# A nanobody against a gp6-like head-tail connector protein

The starting design was a 120-residue nanobody, modelled with its CDR2 and CDR3 loops against a mostly helical face of the target. That target was a phage gp6-like head-tail connector protein from Eubacterium, or possibly one domain of it. Every structure and every verdict on binding here was computed, and none was measured.

Target sequence: MNIESKDVVKRLETLGYTLNDIDNGLLKLVINGVEQYIKNFCYIFDIPTELYFVAVDMAAGTLLRTKSSVGENVCDNIDFESDEIKSISEGDVSVTYNSDSSSSATAKYNALLDKLCNRDNELIAFRKLRW

Starting nanobody: QVQLQESGGGLVQAGGSLRLSCAASGSISGIVIMGWYRQAPGKQRELLASIYFGGQIDYADSVKDRFTISRDNAKNTVYLQINSLKPEDTAVYYCNSYTFTHHITFEVYWGQGTQVTVSS

Predicted starting complex, target first:
Amino acid sequence: MNIESKDVVKRLETLGYTLNDIDNGLLKLVINGVEQYIKNFCYIFDIPTELYFVAVDMAAGTLLRTKSSVGENVCDNIDFESDEIKSISEGDVSVTYNSDSSSSATAKYNALLDKLCNRDNELIAFRKLRW
Amino acid sequence: QVQLQESGGGLVQAGGSLRLSCAASGSISGIVIMGWYRQAPGKQRELLASIYFGGQIDYADSVKDRFTISRDNAKNTVYLQINSLKPEDTAVYYCNSYTFTHHITFEVYWGQGTQVTVSS
Repeated sequence: MNIESKDVVKRLETLGYTLNDIDNGLLKLVINGVEQYIKNFCYIFDIPTELYFVAVDMAAGTLLRTKSSVGENVCDNIDFESDEIKSISEGDVSVTYNSDSSSSATAKYNALLDKLCNRDNELIAFRKLRW
Repeated sequence: QVQLQESGGGLVQAGGSLRLSCAASGSISGIVIMGWYRQAPGKQRELLASIYFGGQIDYADSVKDRFTISRDNAKNTVYLQINSLKPEDTAVYYCNSYTFTHHITFEVYWGQGTQVTVSS
């Protein structure tokens, strides 16, 4: 099945990020990239329904990473006190905190991006053998 | 490695027009997006327009009736036509490009910028 743009937009909104219409083309490109990544990693032609929301997370995370790399203050727009983000970021005890709150927010943001994007452990169960 | 060079900035009176150019060189075959940004003193960098490999174009609402992005593939150059200029359009204008390397990873390259100054 294919990743729907509306589901990625909704996922971004649950993280506190509102997608601007100027980025609609970027969203399409990110979705296509995530679909191709999963198909190549798993040696499959179609994305299984069991991976759909993993793929949505990867698309949301990739979009956020892209916007950050071009200088957008994405970190400032994310609600780090939401239950959704707290559940994602609390699994990483190796995160180093310091007294600078902007540094702490950056660390939480990077942990969020990692949890959204780095899903290879979940993809491995769906790999097909190649002849 | 992508190198980007902007040109076409300058001083212009309000109501005037400029055409900005961004010439790309180097390893350009992997470019999937080119975009124009501006940054006025003390303000955040603002995305104005993007053009995608497949030809899709996106504009910021603030400029879509005055600015036009276009591409000349033979020259590997992207243009920004900026019309009906206002003093608040005064900024350094930057071109950038994206190269996707592994479907979900990318490299972003920036030009040095070109100054646009609009006098009243």

Residues are numbered sequentially along each chain, without an antibody numbering scheme. CDR2 met the target around Ile22, Gly25 and Leu26, while CDR1 rested on the target's Leu29. CDR3 stretched across the target from Gly33, Val34 and Tyr37 to Arg65, Thr66 and Val70. The nanobody's framework added Leu47 and Trp110 at either side.

All mutations were in the nanobody. Each variant was built on, and compared with, the best design so far, called the baseline.

## CDR2 and the target backbone

The first variant changed tyrosine 52 to asparagine and phenylalanine 106 to proline. In CDR2, Tyr52 had lain against the target's Gly25 and Leu26 and hydrogen-bonded to the Leu26 backbone; in CDR3, Phe106 had touched the target's Thr66. Carrying both mutations, the nanobody was predicted to be a far weaker binder, and it had no reliable pose. Losing either ring, or constraining the loop with proline, could have been responsible.

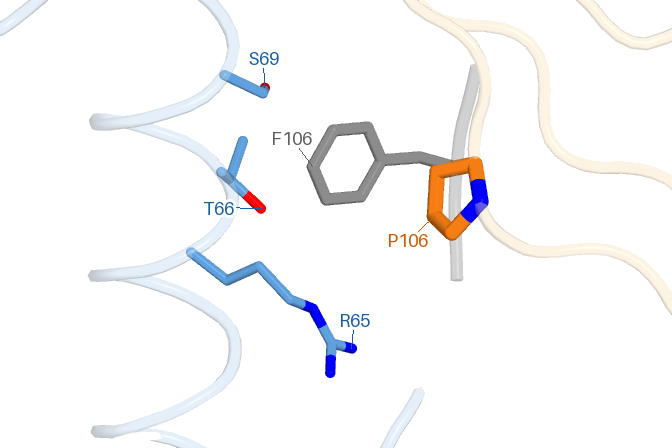
Phenylalanine 106 to proline, laid onto the baseline pose near target Arg65, Thr66 and Ser69, with the old side chain gray, the new one orange and target residues blue. In every panel, a dashed line is a polar contact in that particular model; only those that persist from model to model count as bonds in the text.

Next came tyrosine 52 to arginine, tyrosine 59 to arginine and isoleucine 104 to valine. Tyr59 of CDR2 had only grazed the target's Ile22, whereas Ile104 of CDR3 had nestled against the target's Gly33, Val34 and Tyr37, its backbone hydrogen-bonded to Arg65. When binding was modelled, this variant bound far less strongly than the baseline. No dependable pose emerged to distinguish the three mutations.

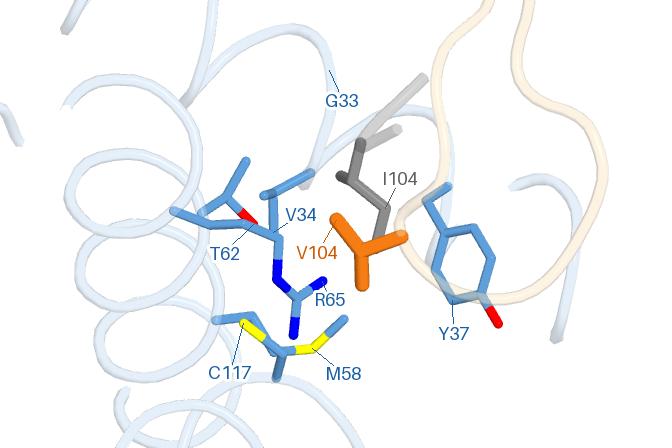
Isoleucine 104 to valine among target Gly33, Val34, Tyr37 and Arg65.

Tyrosine 52 to arginine was then made alone, replacing the ring on the target's Gly25 and Leu26. The prediction was a far poorer binder, again without a settled pose, so this mutation sufficed to do the damage. Glycine leaves a helix surface exposed, and tyrosine probably suited this spot by lying flat on it while reaching a backbone hydrogen bond.

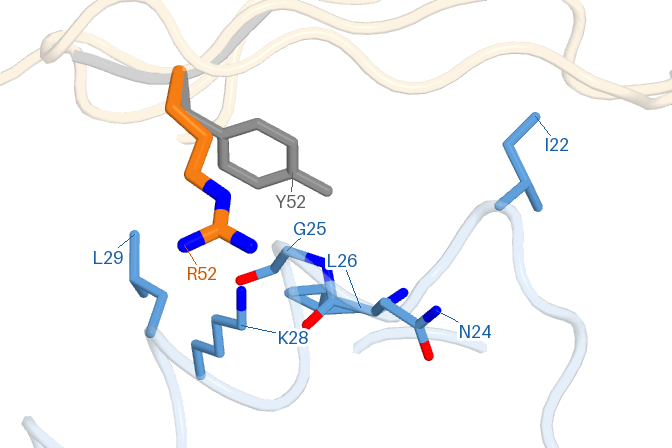
Tyrosine 52 to arginine, laid onto the baseline pose beside target Gly25, Leu26 and Leu29.

Another variant paired aspartate 58 to isoleucine with isoleucine 104 to leucine, the latter beside the target's Val34 and Tyr37. Asp58 of CDR2 had touched the target's Ile22 and hydrogen-bonded to the Gly25 backbone. With this pair, the nanobody was expected to bind far more weakly, and it could not be placed with confidence. An isoleucine side chain cannot form that hydrogen bond, which offered one possible explanation.

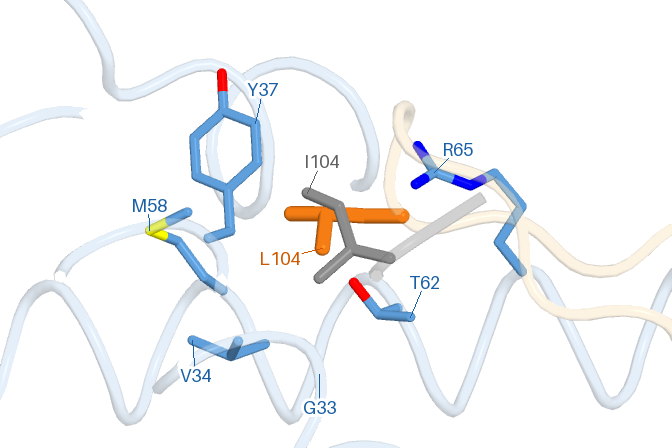
Isoleucine 104 to leucine among target Gly33, Val34, Tyr37 and Met58.

Aspartate 58 to asparagine, at the same Gly25 contact, came with histidine 103 to alanine. His103 of CDR3 had met the target's Gly33, Gln36 and Tyr37 and hydrogen-bonded to Asn40. Computed binding fell far below the baseline's, with no trustworthy pose. Asparagine keeps aspartate's shape but loses its charge, and alanine removes the histidine ring, so either might have mattered.

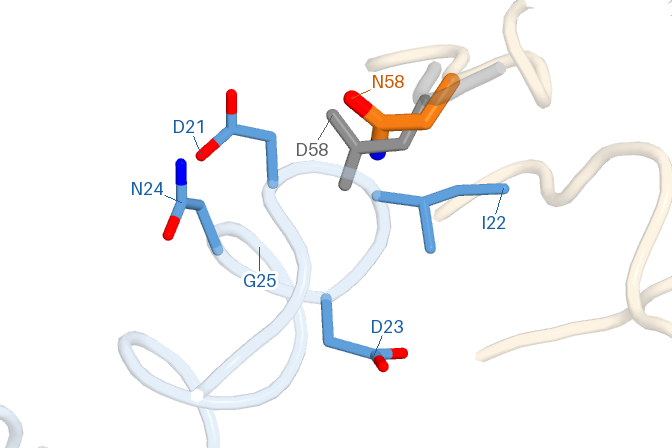
Aspartate 58 to asparagine near target Ile22, Asn24 and Gly25.

## CDR3 along the helices

Tyrosine 98 to methionine altered a CDR3 residue that had rested on the target's Thr66 and Val70. This gave a likely better binder in the prediction, and it became the baseline. Met98 kept both contacts, while the nanobody's Phe100 gained the target's Gly33 and His103 left Gln36. A flexible nonpolar chain may have fitted these small target residues more comfortably than a rigid ring.

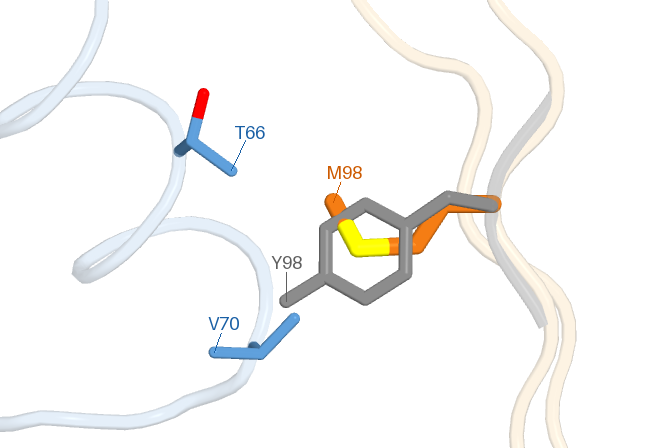
Tyrosine 98 to methionine against target Thr66 and Val70.

Asparagine 96 to aspartate was combined with isoleucine 104 to proline. Asn96 of CDR3 had only brushed the target's Val70, and Ile104 still held its contacts with Gly33, Val34, Tyr37 and Arg65. Carrying these, the nanobody was modelled as a weaker binder. Asp96 stayed peripheral, but Pro104 retained only the target's Tyr37. Met98 also lost the target's Val70, although Tyr52 gained Leu29. Proline's short reach and missing backbone NH could explain the loss, though it was not tested alone.

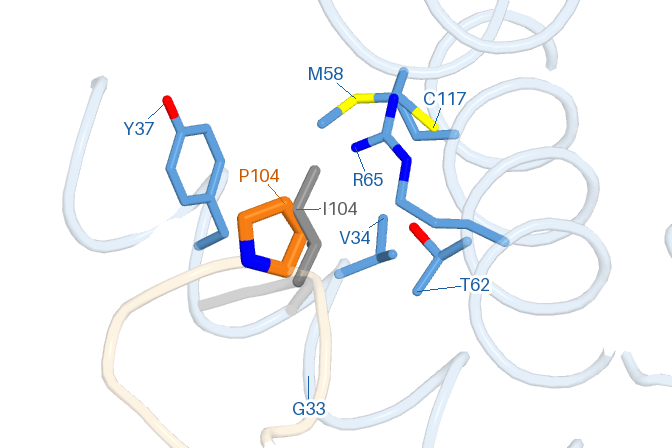
Isoleucine 104 to proline near target Gly33, Val34, Tyr37 and Arg65.

Isoleucine 104 to leucine then returned by itself, at the target's Gly33, Val34 and Tyr37. The variant was predicted to bind about as strongly as the baseline and was not kept. Leu104 preserved those contacts and the backbone bond to Arg65, and the nanobody's Thr105 now leaned on Arg65 too. The site apparently accepted either branched hydrocarbon, which shifted suspicion for the earlier double mutant toward aspartate 58 to isoleucine.

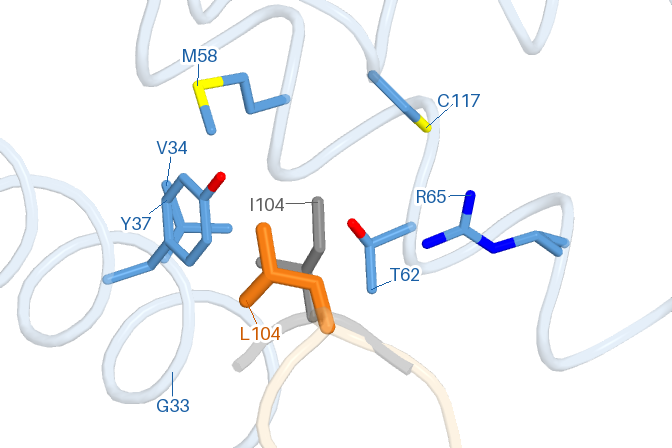
Isoleucine 104 to leucine beside target Gly33, Val34, Tyr37 and Arg65.

## Both loops around target Leu26 and Leu29

The following variant made tyrosine 52 to tryptophan, over the target's Gly25 and Leu26, and tyrosine 59 to arginine, at the fringe of Ile22. The models indicated a far poorer binder and offered no credible pose. Aromatic character alone may not have been enough at position 52, although the arginine could also have contributed.

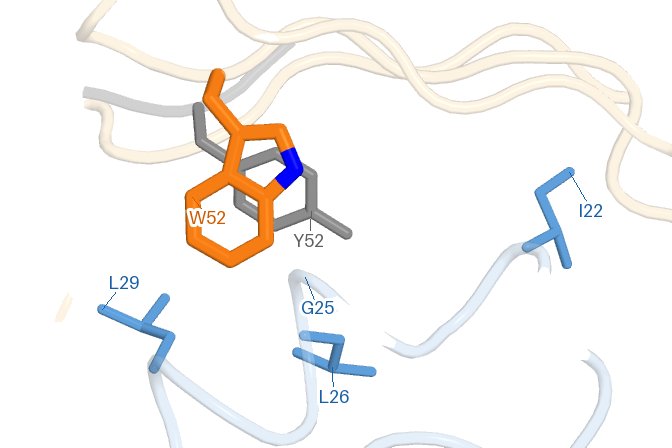
Tyrosine 52 to tryptophan near target Ile22, Gly25, Leu26 and Leu29.

Tyrosine 59 to methionine, at that same fringe, accompanied phenylalanine 106 to leucine. In this baseline, Phe106 had touched the target's Leu29, Val30 and Thr66. With both mutations, the nanobody was predicted to be a stronger binder, and both were carried forward. Met59 remained marginal and Leu106 kept only Thr66. Elsewhere, Phe100 gained the target's Leu29 and Ile104 reached the target's Met58, while the Met98 contact with Val70 and the Ile104 bond to Arg65 disappeared. A smaller side chain may have let CDR3 resettle, but the contacts did not clearly explain the gain.

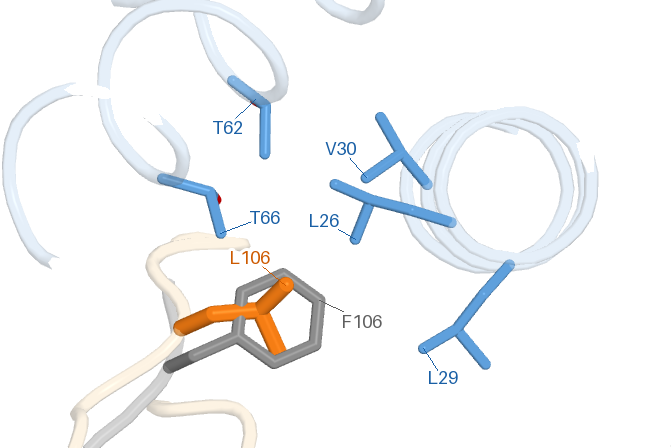
Phenylalanine 106 to leucine near target Leu29, Val30 and Thr66.

Tyrosine 52 to methionine, over the target's Gly25 and Leu26, was tried with isoleucine 104 to tyrosine. Ile104 had by now been sitting against the target's Val34, Tyr37 and Met58. In the model, this variant bound less strongly than the baseline. Met52 touched Gly25 and Leu29 but lost Leu26 and its hydrogen bond. Tyr104 kept the old contacts, added the target's Thr62 and hydrogen-bonded to the Cys117 backbone. Those additions may have failed to offset the CDR2 loss, or the larger ring may itself have fitted poorly.

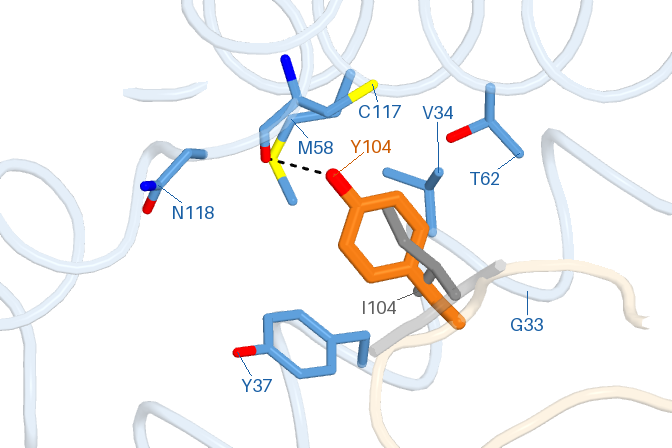
Isoleucine 104 to tyrosine among target Val34, Tyr37, Met58, Thr62 and Cys117.

Valine 32 to asparagine changed a CDR1 residue resting on the target's Leu29, while isoleucine 104 to leucine revisited the target's Val34, Tyr37 and Met58. The predicted result was on par with the baseline, which stayed. Asn32 scarcely reached Leu29, and Leu104 met the target's Gly33, Val34, Tyr37 and Thr62. The nanobody's Tyr52 exchanged Leu26, including the hydrogen bond, for Lys28, and its framework Tyr37 left the target's Val70. Its Ile33 moved onto the target's Gly25 and Leu26, perhaps compensating.

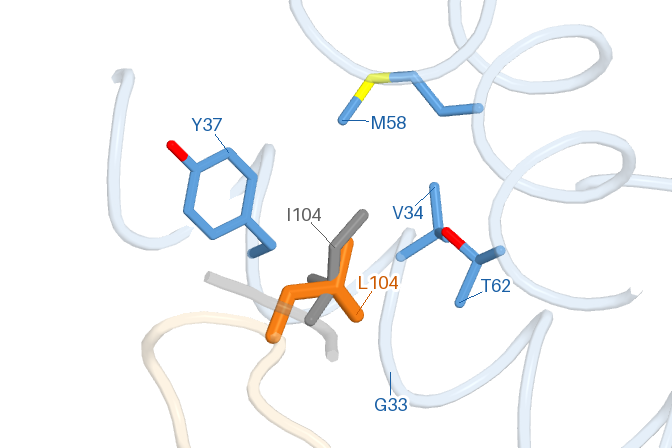
Isoleucine 104 to leucine among target Gly33, Val34, Tyr37 and Thr62.

## The CDR3 tip near target Thr62 and Arg65

Glutamine 56 to aspartate was paired with threonine 105 to arginine. Gln56 of CDR2 had skimmed the target's Gly25 and Lys28, and Thr105 had hydrogen-bonded to the target's Arg65. So mutated, the nanobody was expected to bind much like the baseline, and neither change was adopted here. Asp56 made no lasting contact, while Arg105 lay against Arg65. Arginines can stack despite their like charges, so packing and repulsion may have roughly balanced.

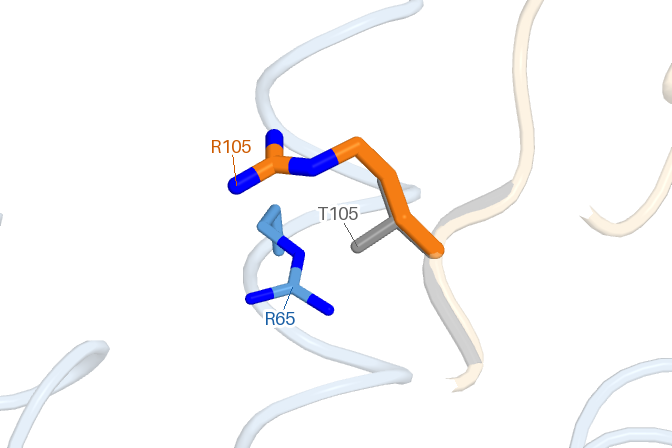
Threonine 105 to arginine beside target Arg65.

Threonine 105 to arginine, again at the Arg65 hydrogen bond, was next joined by glycine 54 to aspartate and phenylalanine 100 to tryptophan. Gly54 of CDR2 had made no steady contact, and Phe100 had touched the target's Leu29. This variant was computed to bind more strongly and became the baseline. Trp100 spread across the target's Leu29, Val30, Gly33 and Thr62, and the nanobody's Phe53 also reached Leu29. Asp54 stayed clear of the target, and Arg105 again lay against Arg65. Broader coverage of a largely nonpolar patch was a plausible explanation, but no variant isolated the tryptophan.

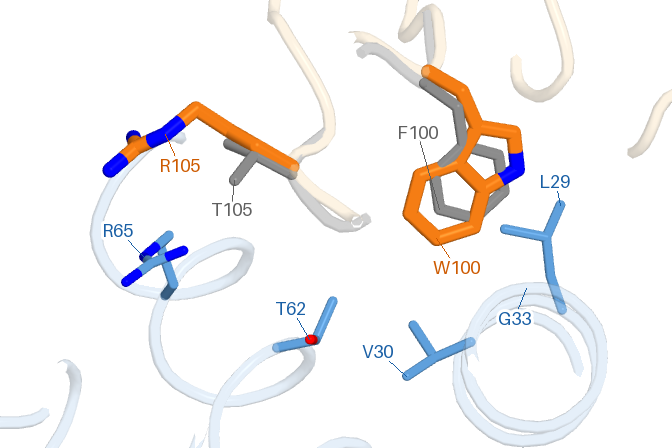
Phenylalanine 100 to tryptophan and threonine 105 to arginine, with target Leu29, Val30, Gly33, Thr62 and Arg65.

Three CDR3 mutations followed: methionine 98 to leucine, histidine 103 to aspartate and isoleucine 104 to asparagine. On the target, Met98 had touched Thr66, and His103 had touched Tyr37 and Asn118. Ile104 had met Val34, Tyr37 and Met58, its backbone now bonded to Thr62. The prediction was a far poorer binder, lacking a reliable pose. Placing polar groups on nonpolar surface, or an acid near the target's Asp120, may have been costly.

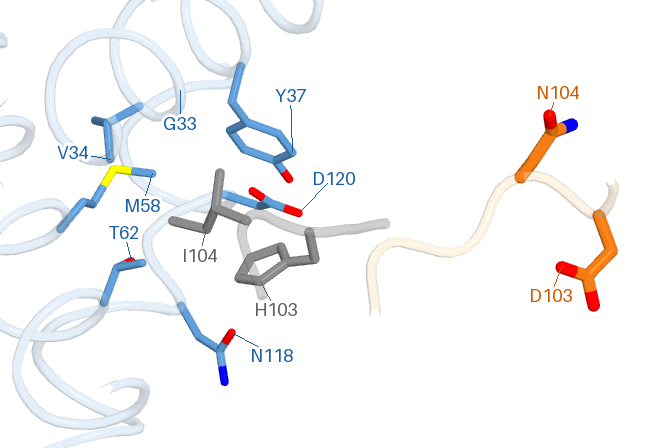
Isoleucine 104 to asparagine and histidine 103 to aspartate, laid onto the baseline pose near target Val34, Tyr37, Met58, Asn118 and Asp120.

Aspartate 58 to tyrosine, at the target's Ile22 and Gly25, was combined with isoleucine 104 to asparagine, at the target's Val34, Tyr37 and Met58. Carrying this pair, the nanobody was predicted to bind far more weakly. Tyr58 touched Ile22 and Gly25 but made no hydrogen bond. Asn104 kept the target's Tyr37 and bonded to the Gly33 backbone, yet gave up Val34, Met58 and Thr62, and Trp100 lost Thr62 as well. Both ends of the interface had probably suffered.

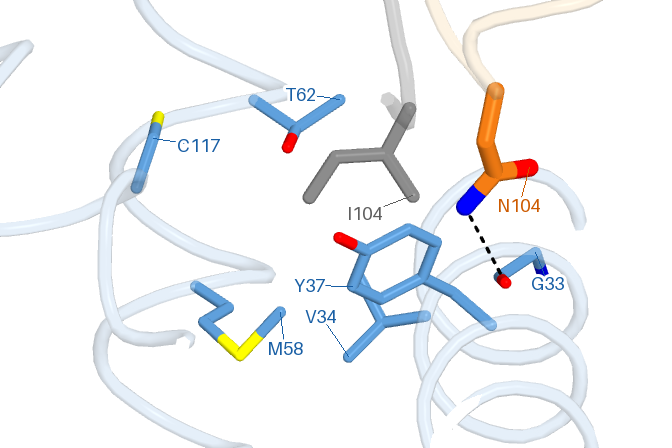
Isoleucine 104 to asparagine near target Gly33, Val34, Tyr37 and Met58.

## The whole interface

The best design carried glycine 54 to aspartate, tyrosine 59 to methionine, tyrosine 98 to methionine, phenylalanine 100 to tryptophan, threonine 105 to arginine and phenylalanine 106 to leucine. It was predicted to bind far better than the starting design, with a confidently modelled interface.

Final nanobody: QVQLQESGGGLVQAGGSLRLSCAASGSISGIVIMGWYRQAPGKQRELLASIYFDGQIDMADSVKDRFTISRDNAKNTVYLQINSLKPEDTAVYYCNSMTWTHHIRLEVYWGQGTQVTVSS

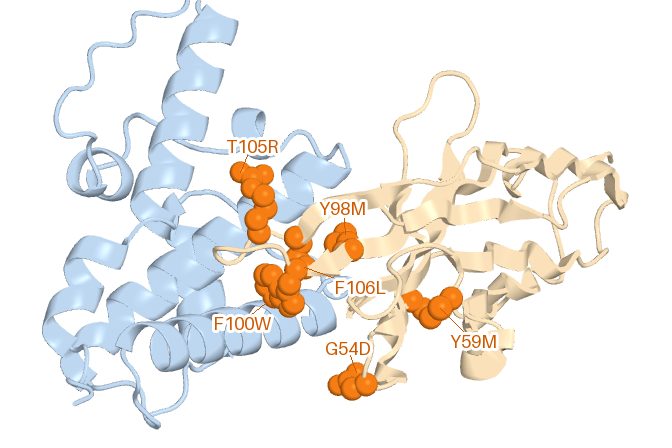
The final complex, with the target pale blue, the nanobody pale orange and side chains that differ from the start as orange spheres.

Against the target's Ile22, Gly25 and Leu26, the predictions favored keeping the nanobody's Tyr52 and Asp58, which combined packing with hydrogen bonds to the target backbone. Every variant replacing either fared worse, although only arginine at 52 was tested alone.

Along CDR3, they favored mostly nonpolar side chains of the right size: isoleucine or leucine at 104 against the target's Val34 and Tyr37, and methionine at 98 by Thr66. Tryptophan at 100, over the target's Leu29 and Val30, and leucine at 106 also belonged to improved designs, though only alongside other mutations. Positions 54, 56 and 59 barely engaged the target, and arginine at 105 seemed merely tolerated.

With the caution that these changes always came in combination, the predictions argued against removing His103, putting proline at 104 or 106, or placing asparagine or tyrosine at 104.